The target is a gluconate 2-dehydrogenase subunit 3 family protein from Alphaproteobacteria.

Target sequence: MTYPRRALLKATASGAMLFAVAGRTHLLTPRQARAKEAAFRLLKDAEIRCLDAMGEALVPGSASAGLAHFVDAQLSCSFAESLLTVRYLDIAPPWEPFYRSALAATNKAAQARYGGAFHTLSSEQASKLVEAMANNAIPDWAGPPSALVLFVLRADAVDVRYGTMAGFDGLDIPYLAHIEPEDRW

Starting minibinder: MTEEEKQKKYDEIIDEVYDKHYDDLERVWEQLMKTTDDKEFIELKLQHNRIRQKIYRQVKERMKEVD

Modelled complex:
Amino acid sequence: MTYPRRALLKATASGAMLFAVAGRTHLLTPRQARAKEAAFRLLKDAEIRCLDAMGEALVPGSASAGLAHFVDAQLSCSFAESLLTVRYLDIAPPWEPFYRSALAATNKAAQARYGGAFHTLSSEQASKLVEAMANNAIPDWAGPPSALVLFVLRADAVDVRYGTMAGFDGLDIPYLAHIEPEDRW
Amino acid sequence: MTEEEKQKKYDEIIDEVYDKHYDDLERVWEQLMKTTDDKEFIELKLQHNRIRQKIYRQVKERMKEVD
């Protein structure tokens, strides 16, 4: 196993992140960032819509909890500080290509099967597409293995929906004036 | 203590605490990778998060002895 133990420990930090609202930087939770319509740094509109719709299909409430803002912010931070589930997999950073290819493949599959982007699908259509992805049963799938995509997105959705809200009060939020150095404790 | 000696001590603490919890952490991760039940997935992911938080807190507490 090549996954470093220190990276695992650092990935458990922070419930609040840096976002831009009206051109100014704020320290917000992903839920606050979504409510305030904070700017995205890396994800494009089609990717944001697909990601939030996938999250909602997998873990209800995760889109409104700020899933797309969470992923965007975590793709923009240092790899050692990332909270993304993909970090625990044997996948070398950067992880932006994983998400871009996963979301593009999902939208392509939705288009081929139902004639629209994933976010435009009915609940029944989305559920059937997710089921096919879970079984690695999408023809001409050009992304990371589709069951792996679901694993990563579901885990991220759980973290944004439940991990920052349900189990953690203010005691588990690190001191907000500091970002720990990548390789130090 | 030198910065090199501090860093070595930090690495030792991380390894010791991690080794203490590794079997539980890996077992939960393997179950998470295999489950097909949505409710079980949520429960296992939160359990994994709580084990990581326990490791983090124990490491931080032991690091105070170096600083």
């Amino acid at each position: 196993m090549t996954y470093p133990r220190r990276a695992l420990l650092k990935a458990t930090a922070s419930g609040a992140m840096l976002f831009a609202v009206a051109g100014r930087t704020h320290l917000l939770t992903p839920r606050q960032a979504r409510a305030k319509e904070a700017a995205f740094r890396l994800l494009k509109d089609a990717e944001i819509r697909c990601l939030d719709a996938m999250g909602e299909a997998l873990v209800p409430g995760s889109a409104s909890a700020g899933l797309a803002h969470f992923v965007d912010a975590q793709l923009s931070c240092s790899f050692a500080e990332s909270l993304l589930t993909v970090r625990y997999l044997d996948i070398a950073p950067p992880w932006e290509p994983f998400y871009r290819s996963a979301l593009a493949a999902t939208n392509k599959a939705a288009q081929a099967r139902y004639g629209g982007a994933f976010h435009t699908l009915s609940s029944e259509q989305a559920s059937k597409l997710v089921e096919a992805m879970a079984n690695n049963a999408i023809p001409d799938w050009a992304g990371p293995p589709s069951a792996l995509v679901l694993f990563v997105l579901r885990a991220d959705a759980v973290d944004v929906r439940y991990g920052t809200m349900a189990g953690f009060d203010g005691l588990d939020i690190p001191y907000l004036a500091h970002i720990e150095p990548e390789d130090r404790w | 203590m030198t910065e090199e000696e501090k860093q070595k001590k930090y690495d030792e603490i991380i390894d010791e605490v991690y080794d203490k919890h590794y079997d539980d952490l890996e077992r939960v991760w393997e179950q998470l990778m295999k489950t097909t039940d949505d409710k079980e997935f949520i429960e296992l992911k939160l359990q994994h998060n709580r084990i990581r938080q326990k490791i983090y807190r124990q490491v931080k507490e032991r690091m105070k002895e170096v600083d």

All structures and binding outcomes below came from computation, and none was measured.

## Variant 1: L32H/F41L/R52Q

In the starting design, the first incumbent, binder L32 lay against target F151, and F41 covered target F151, R154, A155 and V158. Binder R52 contacted target L8 and T12 and hydrogen-bonded to Y88.

The mutations were predicted to destabilize the complex severely, leaving no reliable pose. Weaker hydrophobic cover of F151 and the loss of arginine's reach may both have contributed.

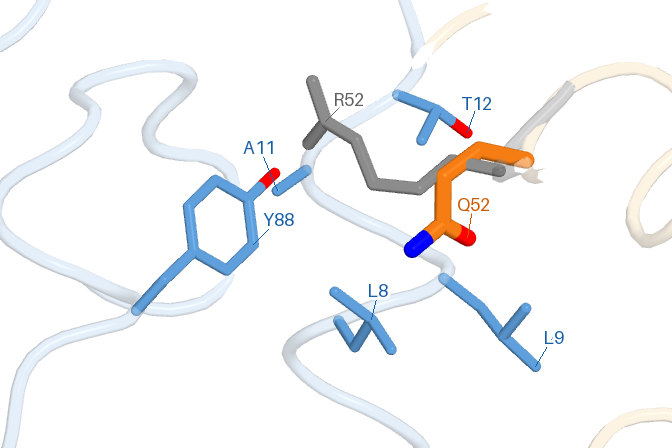
R52Q on the earlier pose near target L8, T12 and Y88, with the old side chain gray, the new one orange and target residues blue. Only one of the repeated predictions is pictured each time, with dashes for its possible hydrogen bonds; the text counts only contacts that most of the models share.

## Variant 2: D38F/Y56K/K60V

Binder D38 formed a salt bridge with target R154. Y56 grazed target L9 and T12, and K60 grazed target E180.

The modelled interface deteriorated sharply. The binder shifted, F38 met target V59, K56 remained marginal and V60 found no lasting partner. Salt bridges to target R154 and R5 disappeared, a likely cost.

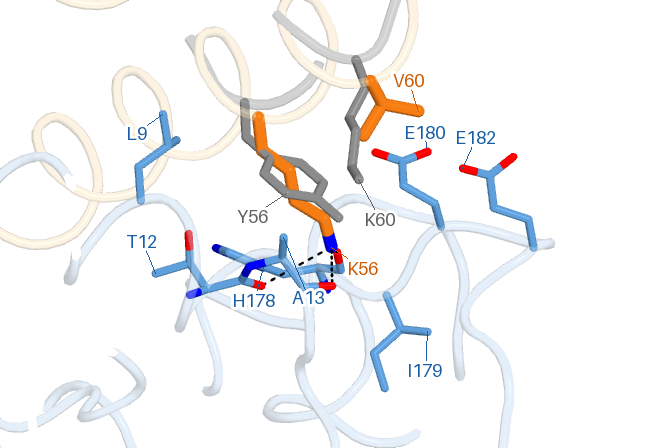
Y56K and K60V near target L9, T12, A13 and E180.

## Variant 3: D15Y/K45S/R57N

Binder D15 paired with target R5, while K45 lay across target A155 and V158 and paired with D159. R57 only brushed target D172.

The predicted effect was strongly negative, and the binder had no dependable placement. Neither salt bridge could survive these mutations, and serine was probably too short to reach D159.

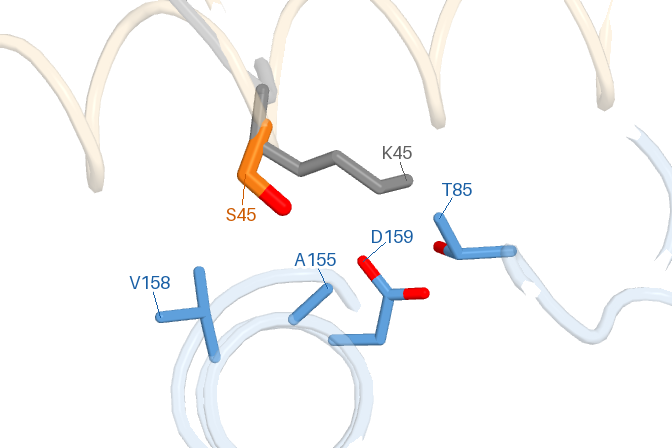
K45S with target T85, A155, V158 and D159.

## Variant 4: L25W/W29T/R50Q

Binder W29 rested against target T85, Y88, L89 and F151. L25 skimmed target L8, and R50 had no regular partner.

This set was predicted to be highly deleterious, with no credible pose. Threonine probably could not cover the largely hydrophobic patch that tryptophan had occupied, although the added bulk at 25 may also have interfered.

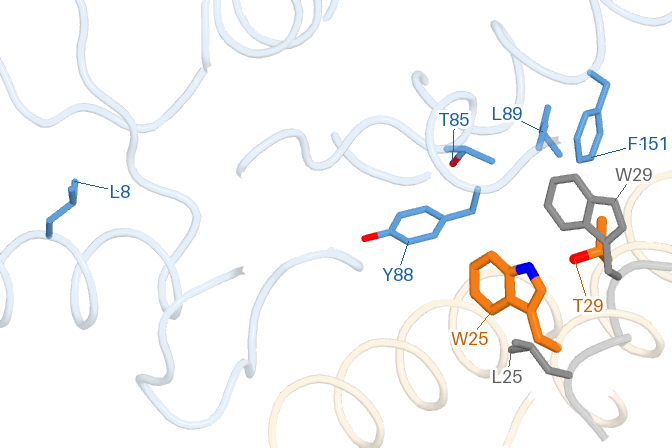
W29T and L25W with target L8, T85, Y88, L89 and F151.

## Variant 5: Q7I/L46M/K60Y

Binder L46 contacted target V158 and Y162, K60 lay at the fringe near target E180, and Q7 made no persistent contact.

The variant was predicted to impair binding greatly, and its placement was uncertain. The old contacts do not explain so large a loss from such mild or peripheral mutations.

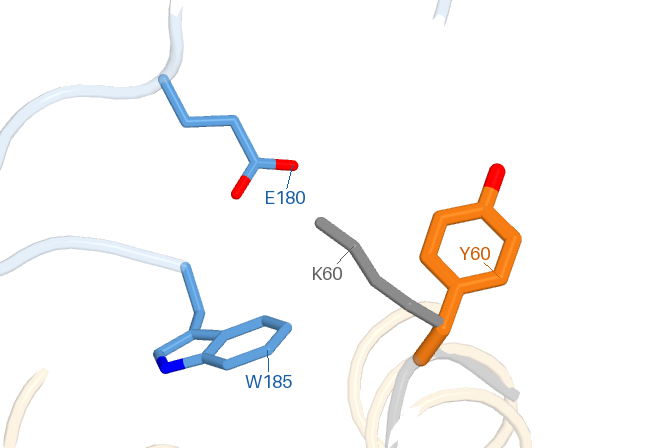
K60Y on the earlier pose near target E180 and W185.

## Variant 6: Y22M/K45L

Binder Y22 lightly touched target M1, and K45 bridged to target D159 across A155 and V158.

The modelled interface deteriorated drastically, and no trustworthy pose emerged. Leucine could suit the two nonpolar target residues but offers a carboxylate nothing, so leaving D159 without this partner was a plausible cause.

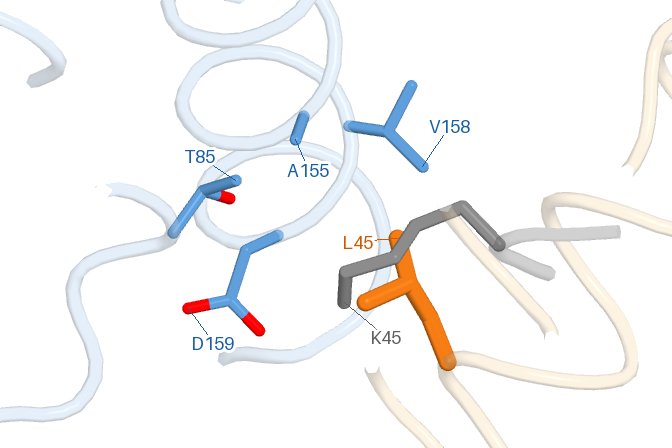
K45L beside target T85, A155, V158 and D159.

## Variant 7: Y18F/D38K

Binder Y18 leaned on target R5 and L8, and D38 paired with target R154.

The predicted effect was heavily negative, without a settled pose. Lysine at 38 may have turned attraction to R154 into repulsion, but its effect could not be separated from losing the hydroxyl at 18.

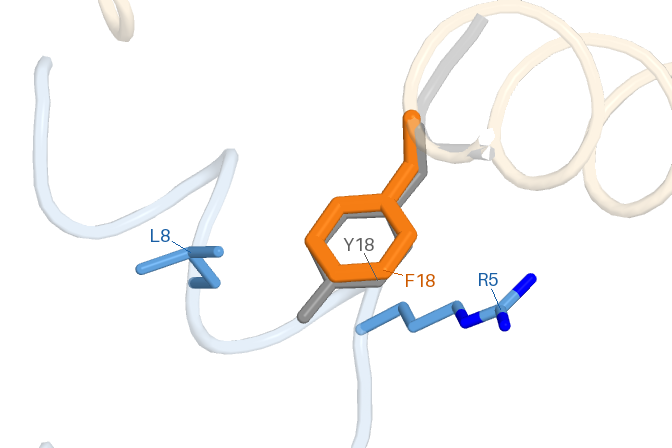
Y18F on the earlier pose with target R5 and L8.

## Variant 8: D11Y/M33F/F41W

Binder D11 made a salt bridge with target R6. M33 and F41 shared target F151, with F41 extending to R154, A155 and V158.

The mutations were predicted to destabilize the complex greatly, and the binder could not be placed reliably. Enlarging both side chains may have crowded F151, while tyrosine gave up the charge pairing with R6.

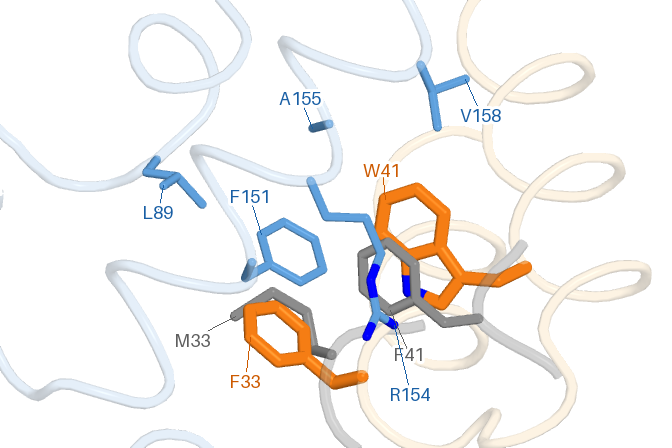
F41W and M33F around target F151, R154, A155 and V158.

## Variant 9: W29F/Q53I

Binder W29 covered target T85, Y88, L89 and F151, whereas Q53 hardly reached target T12.

The pair was predicted to improve binding and became the incumbent. F29 kept the same partners, and I53 packed against target F168 and I173. As the binder shifted, K45 gained a hydrogen bond to target T85, while L46 left target V158 and Y162. The smaller ring apparently sufficed, and isoleucine may have helped by burying more nonpolar surface.

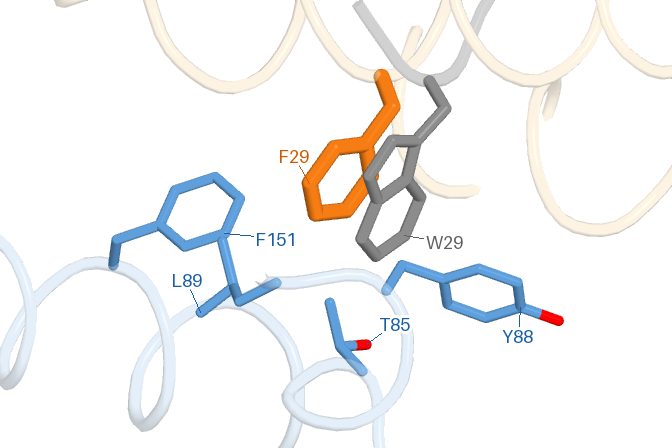
W29F against target T85, Y88, L89 and F151.

## Variant 10: M33K/K45Q

In the new incumbent, binder M33 contacted target L89 and F151. K45 hydrogen-bonded to target T85 and retained its salt bridge with D159.

The pair was predicted to be neutral and was not kept. Q45 hydrogen-bonded to both T85 and D159, while K33 only grazed F151. Binder Y18 and L25 gained packing on target Y88, but R52 lost its hydrogen bond there. Position 45 therefore seemed able to do without a charge if it kept polar contacts.

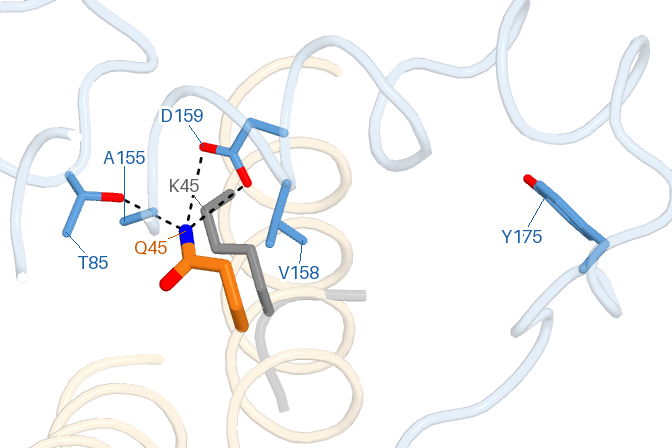
K45Q with target T85, A155, V158 and D159.

## Variant 11: F29Y/M33A/F41W

Binder F29, M33 and F41 converged on target F151, with F29 also covering T85, Y88 and L89.

The predicted effect was severely negative, and no convincing pose remained. An added hydroxyl, a shortened side chain and a larger ring could each have disturbed this cluster. F41W had now appeared in two poor variants, though never alone.

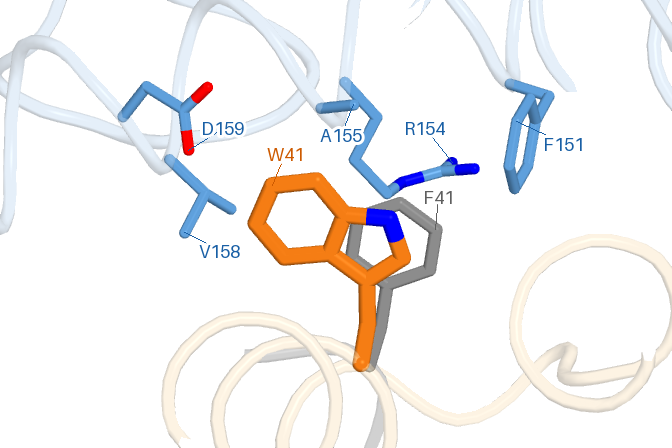
F41W on the earlier pose near target F151, R154, A155 and V158.

## Variant 12: H48T/Y56H

Binder H48 lay against target Y88, and Y56 against target L9.

These mutations were predicted to impair binding substantially. T48 lost regular contact with the target, and in the shifted pose H56 hydrogen-bonded to the backbone of target D172. That bond apparently did not repay the lost packing on Y88 and L9.

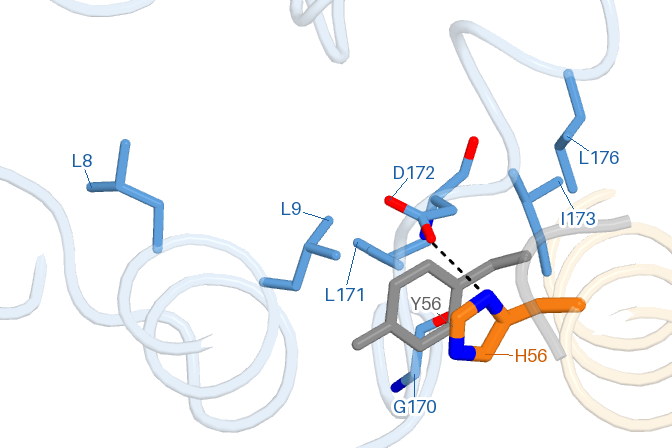
Y56H near target L9, L171, D172 and I173.

## Variant 13: N49F/R50Q/R57T

Binder N49 hydrogen-bonded to target D159 and contacted M165. R50 had no stable partner, and R57 brushed target L171.

The modelled interface deteriorated, though less dramatically than in variant 12. F49 packed against target L83, D159 and G163, Q50 skimmed target L176, and T57 stayed clear. The hydrogen bond from 49 vanished, as did that between binder K45 and target T85, suggesting that extra packing was a poor substitute here.

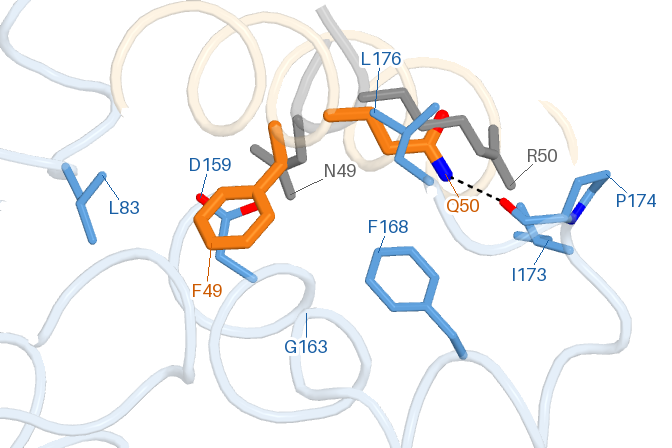
N49F and R50Q near target L83, D159, G163 and L176.

## Variant 14: D15L/L32R/I42N

Binder L32 contacted target F151, I42 contacted target V158 and Y162, and D15 now scarcely reached target R5.

The combination was predicted to be strongly deleterious and yielded no reliable pose. Polar groups at 32 and 42 probably matched their hydrophobic partners poorly.

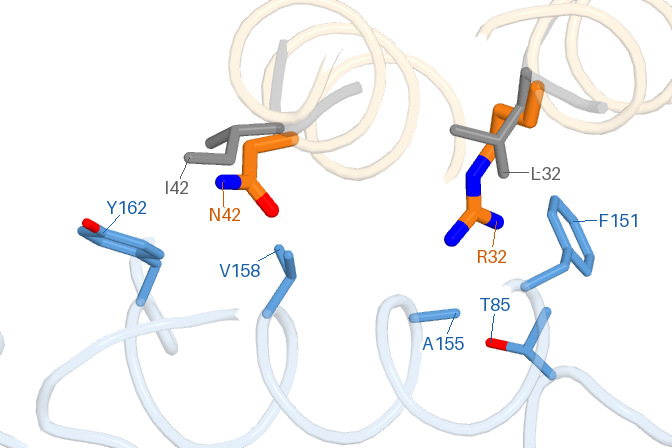
L32R and I42N on the earlier pose near target F151, V158 and Y162.

## Variant 15: L25R/K45Q/K64E

Binder L25 just reached target Y88, K45 engaged target T85, A155, V158 and D159, and K64 had no consistent contact.

The set was predicted to stabilize the complex and replaced the incumbent. R25 packed on Y88, E64 met target L9, and Q45 hydrogen-bonded to T85, D159 and the A155 backbone. With the pose shifted, binder Y18 gained a hydrogen bond to target R87 and packing on Y88, while R52 lost its bond to Y88. Since K45Q had been part of a neutral pair, the gain may have depended on its new companions.

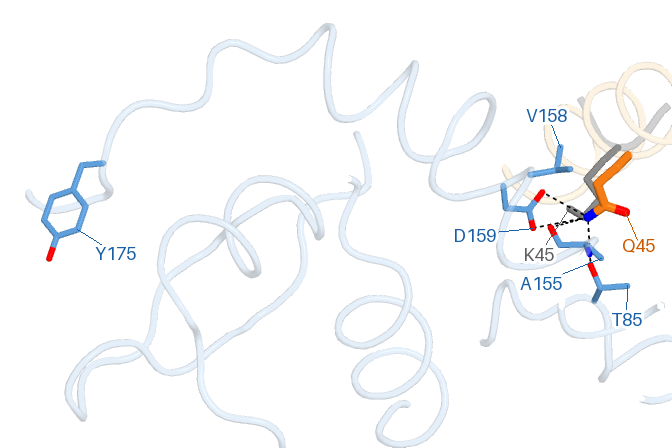
K45Q among target T85, A155, V158 and D159.

## Variant 16: M33K/N49R/Y56V

Binder M33 contacted target L89 and F151. N49 hydrogen-bonded to target D159 and touched G163, while Y56 now lay against target T12, E81 and L83.

The predicted effect was positive, making this variant the incumbent. K33 packed on F151, R49 lay along D159 and hydrogen-bonded to the G163 backbone, and V56 retained E81 and L83. Binder I53 also gained target A13. Arginine likely suited the acidic surroundings, and compact valine may have allowed closer seating, but neither was tested alone.

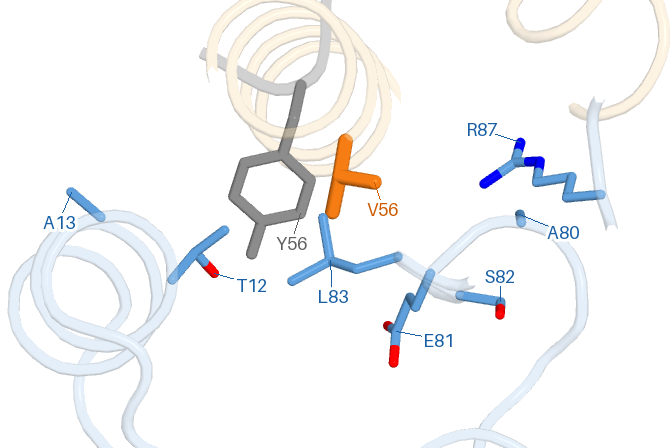
Y56V near target T12, A13, E81 and L83.

## Variant 17: F29P/R52S/K54L

Binder F29 covered target T85, Y88, L89 and F151. R52 lay on target Y88, hydrogen-bonded to the L83 backbone and formed a salt bridge with D159. K54 had no lasting contact.

The mutations were predicted to impair binding severely. P29 only skimmed Y88 and F151, S52 hydrogen-bonded to Y88 but missed L83 and D159, and L54 grazed target Y175. Losing the ring and the salt bridge probably mattered, and proline may also have strained the first helix.

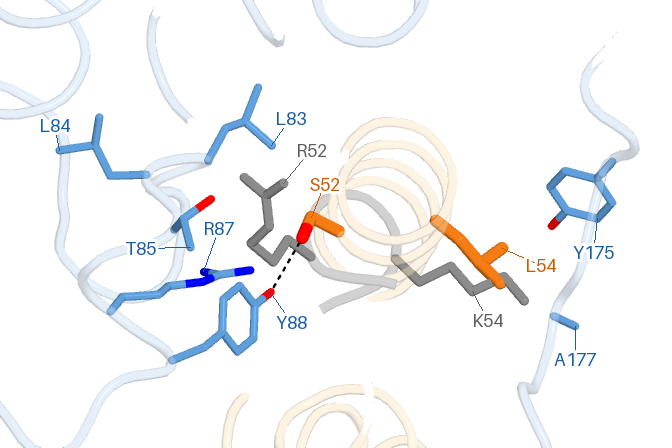
R52S and K54L near target L83, T85, Y88 and Y175.

## Variant 18: I42F/Q45M/H48L

Binder I42 contacted target V158 and Y162, Q45 hydrogen-bonded to target T85, D159 and the A155 backbone, and H48 lay on target Y88.

The modelled interface deteriorated greatly, and the binder adopted a different pose. F42 spread onto target D159 and G163, M45 packed without hydrogen bonds, and L48 only brushed target L89. Nonpolar contact again seemed unable to replace the polar network.

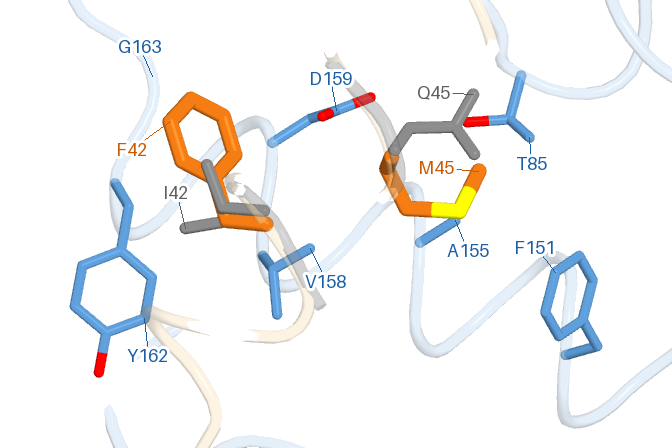
Q45M and I42F with target T85, A155, V158, D159 and Y162, the old binder laid onto the new pose.

## What the predictions favor

Variant 16 was the best overall, carrying L25R/W29F/M33K/K45Q/N49R/Q53I/Y56V/K64E. It had a confidently modelled interface and was predicted to bind far better than the start.

Final sequence: MTEEEKQKKYDEIIDEVYDKHYDDRERVFEQLKKTTDDKEFIELQLQHRRIRIKIVRQVKERMEEVD

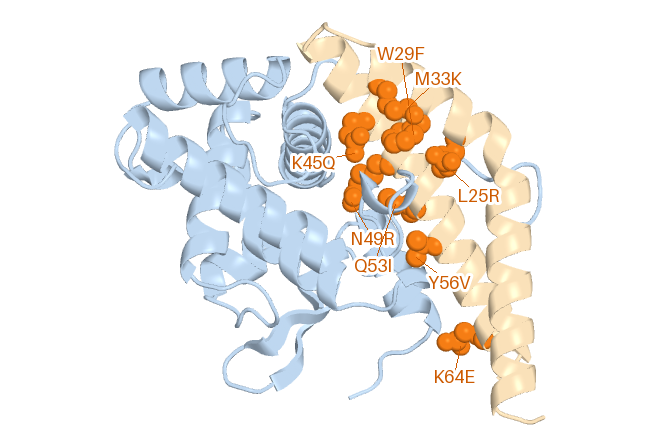
The final complex, with the target pale blue, the binder pale orange and side chains that differ from the start as orange spheres.

Because mutations came in groups, preferences at single positions remained inferences. The predictions favored hydrophobic cover of target F151, V158 and Y162, with binder phenylalanines at 29 and 41 and aliphatic side chains at 32, 42 and 46. Target Y88 was best surrounded by rings and long side chains, from binder Y18, R25, F29, H48 and R52. Compact nonpolar residues at binder 53 and 56 suited the area around target L83.

Target D159 and its neighbors favored polar partners with reach: glutamine or lysine at binder 45, and arginine at 49 and 52. The predictions argued against purely nonpolar residues at 45 and 49, a shortened side chain at 52, threonine, tyrosine or proline at 29, polar residues at 32 and 42, and tryptophan at 41.